Target, an HTH LytTR-type domain-containing protein from Erysipelotrichales (possibly a single domain of it): MKISIEEVKECEEVEIIIRCPIQNQDINKIIELLEHDSIKLQCKKERDIYQVNIVDIYYIETIDEKTFAYSRDDVYEVSKKLYELEKKLNSHGFIRISKSCLLNLEYLDHIRALLNGKYEATLLNQEKLIISRKYITDFKKAFEG

Starting design, a 77-residue minibinder: SYYSPDELKFIFDEVYFLLIKRDDVLFNAPDTPEVREAEEELDRMFALRNMYKSKFQRGQLTDEDAERLIDLYRELQ

Predicted starting complex, target first:
């Protein structure tokens, strides 16, 4: 199998071109793998239902037994409980930072220590989240990785 | 609707600061049920402020949300 990469500045999204003499089951397995990289959550905004790709989610937080997912441009409600989401998303870079919050490490810019053994996480969009003392040990293991 | 966007930005920053101060007060407190309850309430207040800030940044903050943010601010003062 030959793999080549071409950078094209006019390209607006990644293109994958498979050149083959015939599309056989090996090619179909490659296509399936590429399509299964996407995990989506069913989310609600107002009355509309969306399938939101988890790569677009900055963090997930529970307030008064309602769970919210925060993307760049939107705040969605999610019907799943935080513990269910933690179990599903832990292998995809989400980590618990407090009793009520899951952070996507892909959107973490930096952390700094606070006076009382907590940490402040600053996200790429400059939002600030608190990492609770109880979760800092597990967080550091994932962050340092 | 009572507050301009700049006034709301100031209030978000003040609420964050006041919540950090309350966290400092709880820092050396003994591990009692009352302290644990106060820490859970503080975590809830951080989460509420985060939600309102996120809605504000995305143009989704309602007048009712703003009133609740102001109530939180007054409670913390």
């Amino acid at each position: 199998m030959k793999i080549s990469i071409e950078e094209v500045k006019e390209c607006e999204e990644v293109e994958i071109i498979i050149r083959c003499p015939i599309q056989n089951q090996d090619i179909n397995k490659i296509i399936e793998l590429l399509e299964h990289d996407s995990i989506k959550l069913q989310c609600k905004k107002e009355r509309d239902i969306y399938q939101v790709n988890i790569v677009d989610i900055y963090y997930i937080e529970t307030i008064d037994e309602k769970t919210f997912a925060y993307s760049r441009d939107d705040v969605y409600e999610v019907s799943k409980k935080l513990y269910e989401l933690e179990k599903k998303l832990n292998s995809h870079g989400f980590i618990r930072i407090s009793k009520s919050c899951l952070l996507n490490l892909e959107y973490l810019d930096h952390i700094r220590a606070l006076l009382n053994g907590k940490y402040e996480a600053t996200l790429l969009n400059q939002e600030k989240l608190i990492i609770s003392r109880k979760y800092i040990t597990d967080f550091k293991k994932a962050f340092e990785g | 609707s009572y507050y301009s966007p700049d006034e709301l930005k100031f209030i978000f920053d003040e609420v964050y600061f006041l919540l950090i101060k309350r966290d400092d007060v709880l820092f050396n407190a003994p591990d009692t049920p009352e302290v644990r309850e106060a820490e859970e309430e503080l975590d809830r207040m951080f989460a509420l402020r985060n939600m309102y800030k996120s809605k504000f940044q995305r143009g989704q903050l309602t007048d009712e949300d703003a009133e609740r943010l102001i109530d939180l601010y007054r409670e913390l003062q």

The site on the target had a hydrophobic stretch formed by Ile63, Phe68, Tyr70 and Val75, with the acidic Glu61, Asp64, Asp73 and Asp74 around it. A second target segment, running from Leu114 to Arg133, added the nonpolar Leu129 and Ile130, the polar Asn116, and the charged Lys118, Glu120, Glu127 and Arg133. Every structure and binding effect described here was predicted by computation, and none was measured.

The starting binder met this surface with two helices. From helix 1, Tyr16 hydrogen-bonded to target Glu120 and lay against Ile130, Asp23 formed a salt bridge with target Lys118, and Phe27 rested on target Asn116. Along helix 2, Arg44 paired with target Asp64, Phe46 and Asn50 met target Ile130 and Leu129 respectively, and Ala47, Leu48 and Met51 gathered around target Ile63. Farther along, binder Ser54 and Arg58 reached the target's Tyr70 to Asp74 region and Glu127.

Round 1 combined A47N and R58Y in helix 2, and the variant ranked lower than the starting design. Binder Ala47 had sat against target Glu61 and Ile63. Binder Arg58 had hydrogen-bonded to the backbone of target Ser71, lain along Asp73 and Asp74, and formed a salt bridge with Glu127.

The variant could not be placed on the target with confidence, so there were no new contacts to inspect. A larger, polar side chain might have crowded position 47, and tyrosine could not supply arginine's charge, but this round did not separate the two effects. The starting design remained the incumbent.

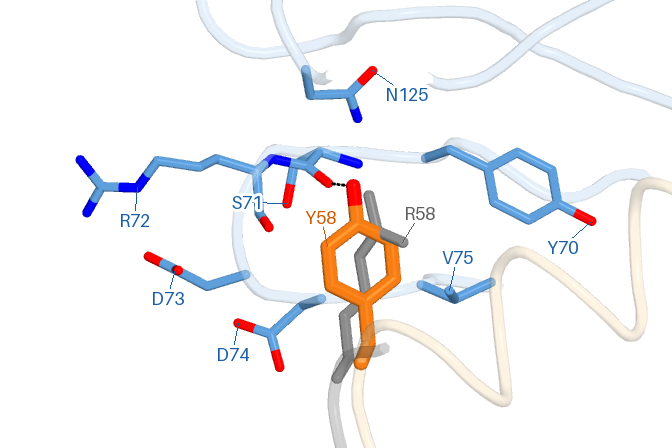
Close-up of R58Y, with the old side chain in gray, the new one in orange, and target residues including Ser71, Arg72, Asp73 and Asp74 in blue. Only one of the repeated predictions is pictured each time, with dashes for its possible hydrogen bonds; some don't hold up in repeat predictions, and the text doesn't count them.

Round 2 paired R44E with Q60E, and predicted affinity fell. Binder Arg44 had formed the salt bridge to target Asp64, while Gln60, in the loop after helix 2, had only brushed target Lys45, Asp74 and Val75. Again no reliable bound arrangement emerged. Both substitutions introduced negative charge near a target aspartate, so repulsion was a plausible cause, though neither could be blamed individually. Both were dropped.

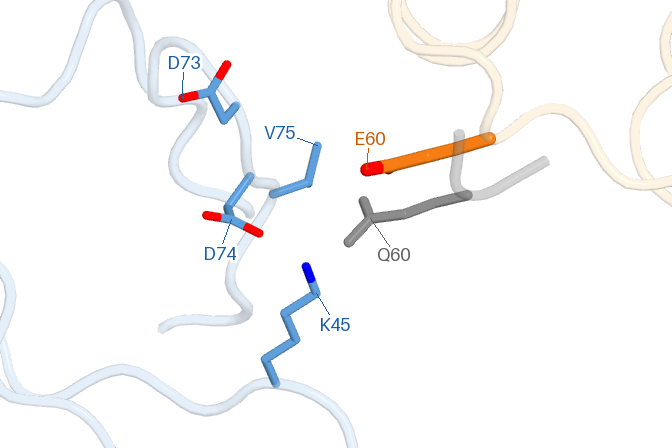
Q60E in the binder, shown with target Lys45, Asp73, Asp74 and Val75.

Round 3 introduced D24T and A29M, and the design was predicted to bind more tightly. In helix 1, binder Asp24 had made glancing contact with target Leu115 and Asn116, and Thr24 only grazed Asn116. Loop position 29 had no persistent contact with the target as either alanine or methionine. The contacts did not explain the gain or show which substitution produced it. Both were carried forward in the new incumbent.

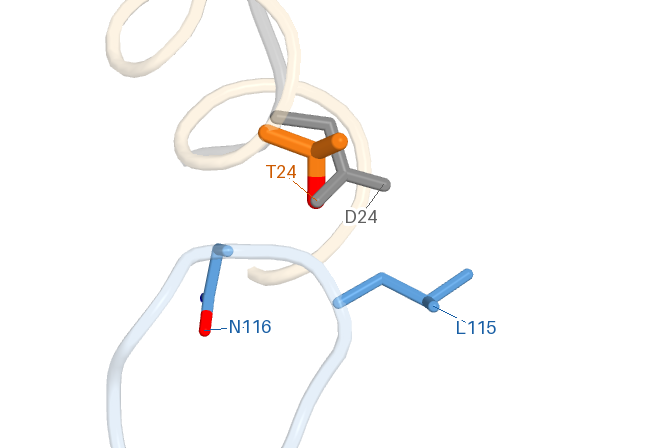
D24T in the binder, shown with target Leu115 and Asn116.

Round 4 tested R44E together with S54K, and the variant ranked far lower than the incumbent. Beforehand, binder Arg44 had paired with target Asp64, and the small Ser54 had been tucked against target Tyr70. The modelled complex was too uncertain to show what replaced those contacts. R44E had now appeared in two losing pairs, which cast suspicion on the charge reversal without isolating it. A long, charged lysine might also have fitted poorly against the tyrosine ring. Neither substitution was kept.

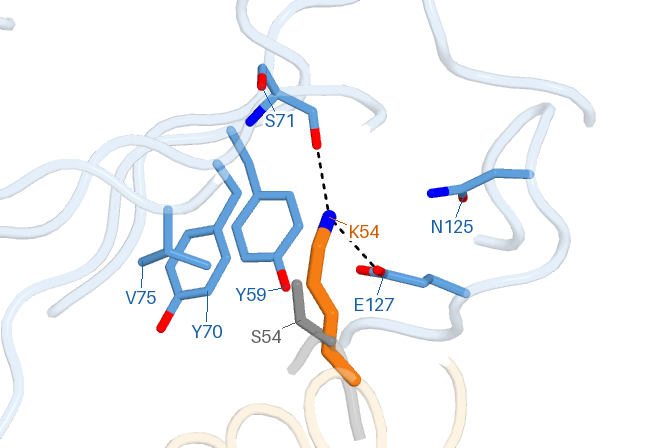
S54K in the binder, with target residues including Tyr59, Tyr70, Val75 and Glu127.

In round 5, D23N and Q60R together were predicted to destabilize the complex. Binder Asp23 had formed salt bridges with target Lys118 and Arg133 and a hydrogen bond with Asn116. The neutral Asn23 still touched Asn116 and hydrogen-bonded to Lys118, but both salt bridges were gone.

In the loop, binder Gln60 had hydrogen-bonded to target Asp74 and the backbone of Asp73 in the incumbent's model. Arg60 kept the backbone bond and made a salt bridge with Asp74, but it also brought positive charge close to target Lys45. The lost charge pairing, the new repulsion or both could have accounted for the decline. The incumbent stayed.

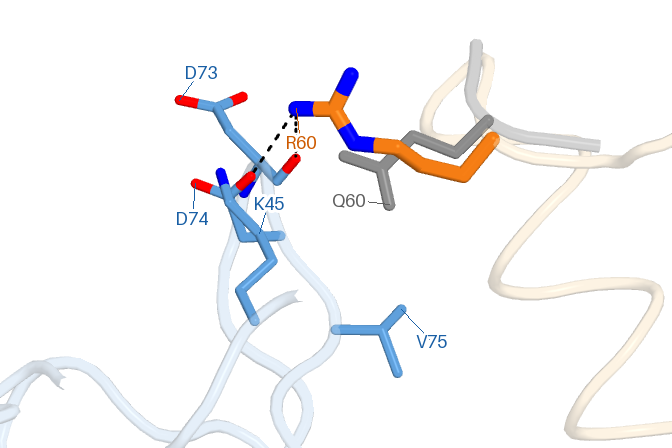
Q60R in the binder, alongside target Lys45, Asp73, Asp74 and Val75.

Round 6 made the single substitution K55T, and predicted affinity was essentially unchanged. This helix 2 position only skimmed target Val75, whether it held a long, charged lysine or a short, branched threonine. It appeared to contribute little to the interface, and Lys55 was retained.

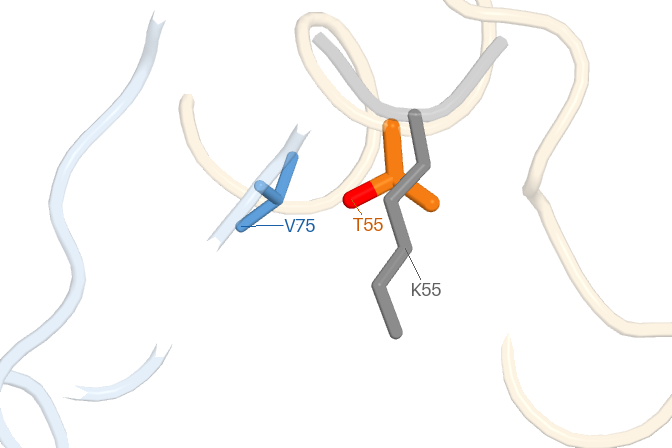
K55T in the binder, next to target Val75.

Round 7 brought in F27L and E40R, giving a design predicted to bind more weakly. The ring of binder Phe27 had covered target Asn116, Gly117 and Arg133, whereas the smaller Leu27 reached Asn116 and Arg133 but missed Gly117. In helix 2, binder Glu40 had been in marginal contact with target Lys99, and Arg40 found no lasting partner. Losing the flat aromatic surface might have mattered, as might turning an acid into a base near a target lysine. The pair was discarded with that question unresolved.

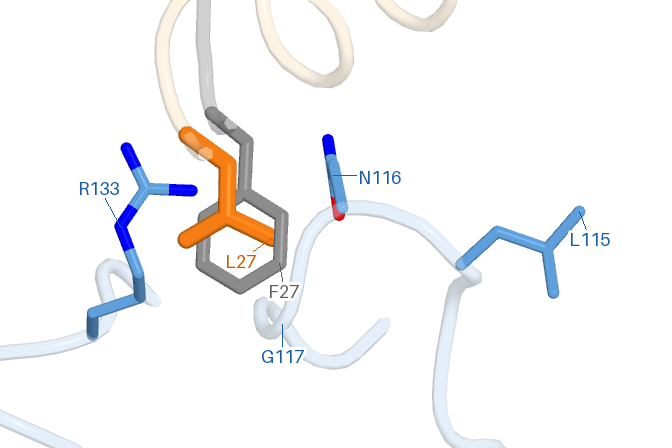
F27L in the binder, shown with target Leu115, Asn116, Gly117 and Arg133.

Round 8 tried Q60Y, which ranked about level with the incumbent. Where binder Gln60 had hydrogen-bonded to target Asp74 and the Asp73 backbone, Tyr60 bonded to target Lys45 and Asp74 and laid its ring against both of them and Val75. Elsewhere, binder Leu48 lost its contact with target Ile63. The gains and losses might have cancelled, or extra contact at this loop might have been worth little. Gln60 was kept.

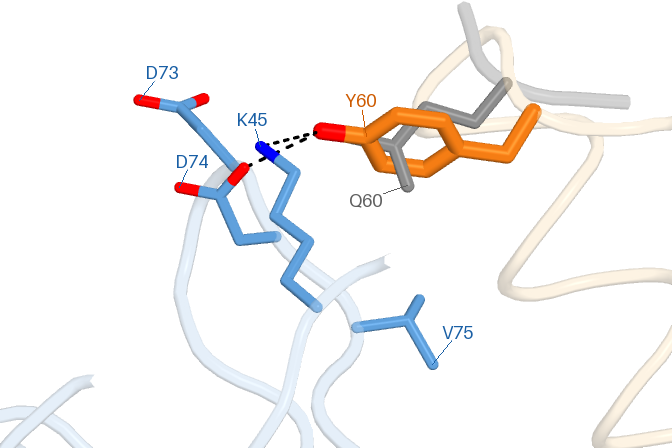
Q60Y in the binder, with target Lys45, Asp73, Asp74 and Val75.

Round 9 tried M51Y, and predicted affinity rose sharply. In helix 2, binder Met51 had lain against target Ile63 and Phe68. Tyr51 preserved those contacts and extended to target Tyr70 and Val75, spanning the hydrophobic stretch. A broad, rigid ring probably covered this partly aromatic surface more fully than the flexible methionine had.

Other contacts shifted as well. Binder Asn50 gained a hydrogen bond to target Glu61 and binder Arg44 settled against target Asp64, while binder Asp23 lost its salt bridge to target Arg133. Some of the benefit might therefore have come from better seating of helix 2. The design carrying M51Y became the incumbent.

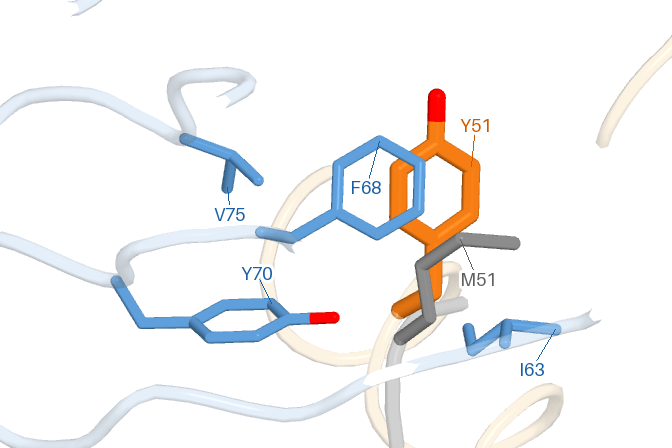
M51Y in the binder, shown with target Ile63, Phe68, Tyr70 and Val75.

In round 10, S54A was predicted to stabilize the complex. In the incumbent's model, binder Ser54 had touched target Tyr70 and hydrogen-bonded to Tyr59 and Glu127. Ala54 gave up both hydrogen bonds and kept only the Tyr70 contact, so the contacts alone did not account for the improvement.

One possible reading was that the serine's bonds did not repay the cost of taking its hydroxyl out of water. Alanine also favors a helix more than serine does, and its methyl group suits an aromatic neighbor. S54A was carried forward.

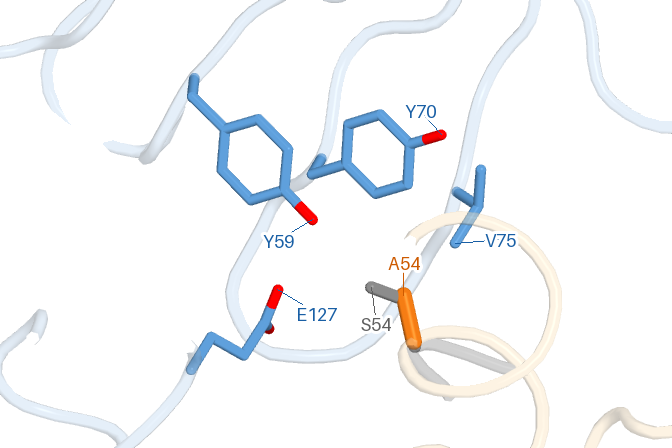
S54A in the binder, alongside target Tyr59, Tyr70, Val75 and Glu127.

Round 11 tested F27Y, and the ranking hardly moved. Binder Phe27 and its replacement Tyr27 both rested on target Asn116 and Arg133, and the added hydroxyl picked up no hydrogen bond to the target. The shared ring seemed to provide whatever this position contributed. The incumbent kept Phe27.

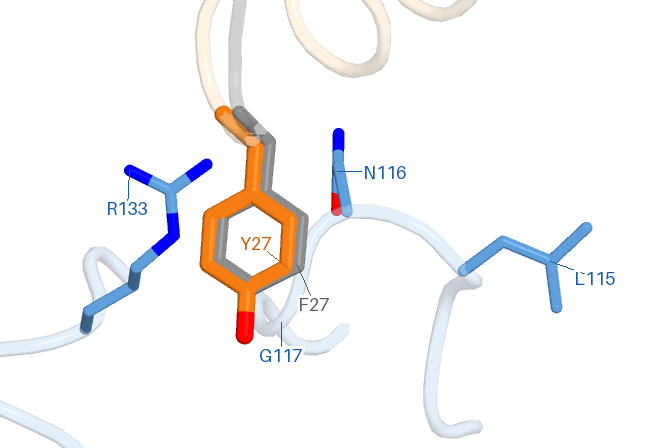
F27Y in the binder, with target Leu115, Asn116, Gly117 and Arg133.

With A47I in round 12, the binder was predicted to bind more weakly. Ile47 contacted target Glu61 and Ile63 just as Ala47 had, but the rest of helix 2 suffered. Binder Arg44 lost its packing against target Asp64, Asn50 its hydrogen bond to target Glu61, and Arg58 its hydrogen bond to the backbone of target Arg72.

On helix 1, binder Asp23 gained contact with target Asn116 and a salt bridge with Arg133, and binder Thr24 met target Leu115, but these did not compensate. The pattern suggested that the bulkier, branched side chain wedged helix 2 out of its close fit. Ala47 stayed.

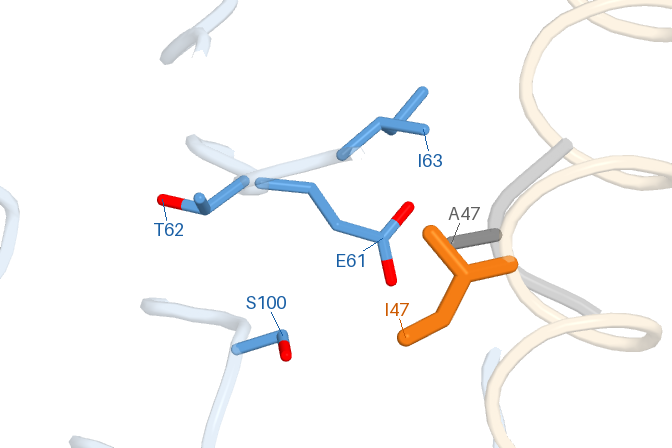
A47I in the binder, shown with target Glu61, Thr62, Ile63 and Ser100.

Round 13 introduced F17R and left predicted affinity about where it was. Although it neighbored binder Tyr16 in helix 1, position 17 made no sustained contact with the target as either phenylalanine or arginine. That probably explained why so large a chemical change had so little effect. The substitution was not adopted.

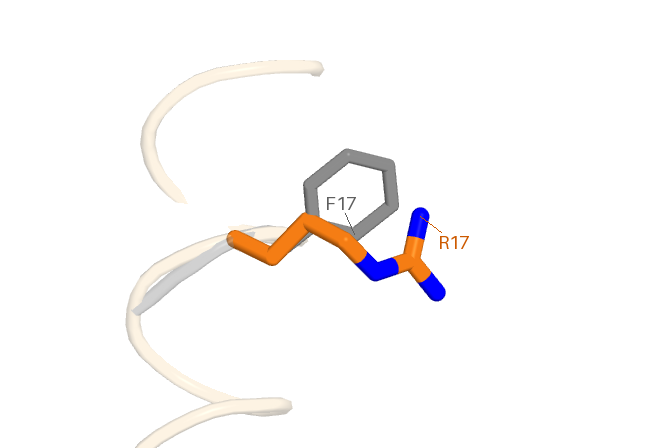
F17R in the binder, with no target residue near enough to be drawn.

Round 14 tested Q60N, and the variant ranked about the same as the incumbent. Shorter by one methylene, binder Asn60 only grazed target Asp73 and Asp74, where Gln60 had hydrogen-bonded to both. Together with the tyrosine result, this implied that the loop's hydrogen bonds added little net stability, perhaps because water could readily replace them. Gln60 remained.

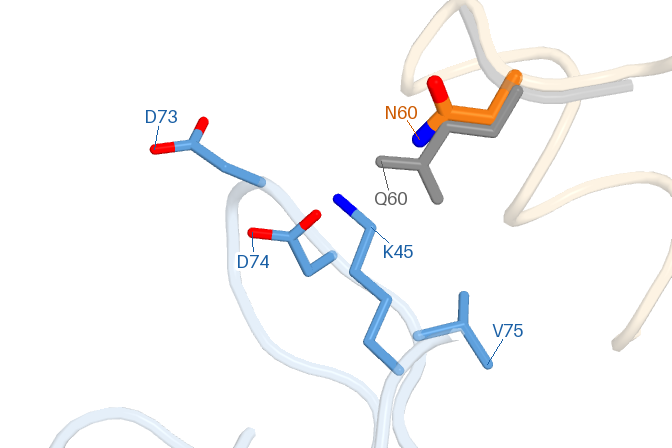
Q60N in the binder, alongside target Lys45, Asp73, Asp74 and Val75.

Round 15 applied R58Y alone, and the design was predicted to bind about as tightly as the incumbent. Binder Tyr58 kept arginine's hydrogen bond to the target Ser71 backbone and its contacts with Asp73 and Asp74. It lost the salt bridge to target Glu127, and it leaned on target Arg72 instead of bonding to that residue's backbone. Meanwhile, binder Lys53 took up a salt bridge with Glu127, binder Ile20 met target Ile130, and binder Gln60 lost its bond to the Asp73 backbone.

Lys53 might thus have covered for the missing charge. The result also pointed to A47N as the likelier liability in round 1, although the surrounding sequence had changed since then. Arg58 was retained.

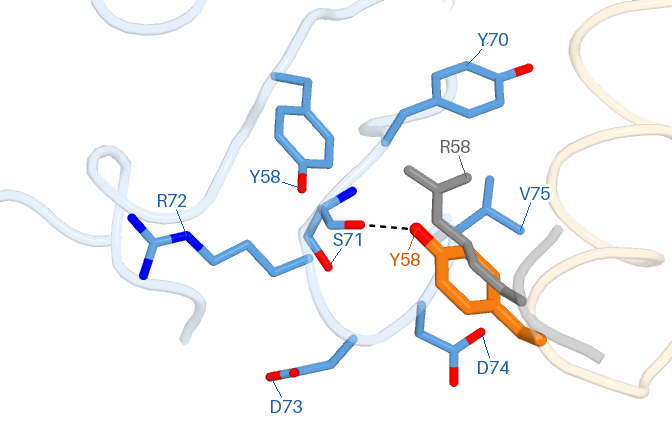
R58Y in the binder, with target residues including Ser71, Arg72, Asp73 and Asp74.

Round 16 made the substitution D43N, and predicted affinity held steady. In helix 2, binder Asp43 had formed a salt bridge with target Lys118, which Asn43 scarcely reached. That bridge appeared dispensable, possibly because binder Asp23 already paired with the same lysine. The incumbent was unchanged.

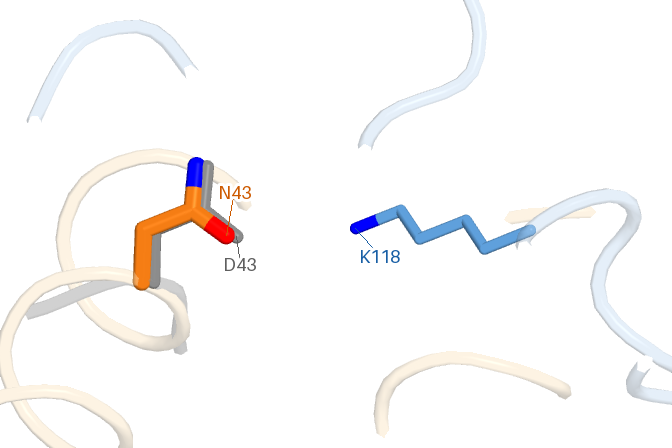
D43N in the binder, next to target Lys118.

The best design overall was the incumbent from round 10, which carried D24T, A29M, M51Y and S54A. It ranked far higher than the starting design, and its interface was predicted with confidence.

Final design: SYYSPDELKFIFDEVYFLLIKRDTVLFNMPDTPEVREAEEELDRMFALRNYYKAKFQRGQLTDEDAERLIDLYRELQ

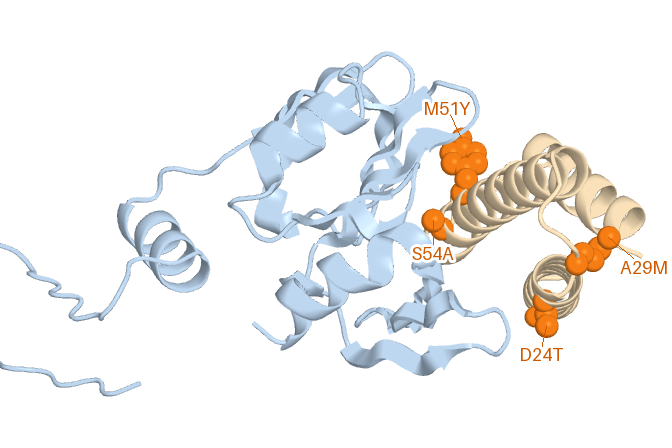
The whole final complex, with the target in pale blue, the binder in pale orange, and the side chains that differ from the start as orange spheres.

Taken together, the predictions favored a binder whose helix 2 lay close along the target's hydrophobic stretch, with one large side chain between two small ones. The largest gain came from tyrosine at binder position 51, which in the final model covered target Ile63, Phe68 and Val75. Alanine was preferred on either side, at position 47 against target Glu61 and Ile63 and at position 54 against target Tyr70. Binder Thr24 and Met29 were favored as a pair, for no evident structural reason.

Around that center, the top-ranked design kept Arg44 opposite target Asp64, Asp23 opposite target Lys118, and an aromatic ring at position 27 over target Asn116 and Arg133, although the case for needing each rested on paired substitutions. Binder Tyr16 and Phe46 on target Ile130, and binder Asn50 bonded to target Glu61, also belonged to the interface but were never varied. Binder positions 17, 43, 55, 58 and 60 tolerated the single substitutions tried without benefiting from them.

The predictions disfavored added bulk at position 47. With less certainty, they also disfavored lysine at 54, an acid at 44 and loss of the negative charge at 23. Several hydrogen bonds and salt bridges could be given up at no predicted cost, so the models appeared to reward a close nonpolar fit around position 51 more than additional polar contacts.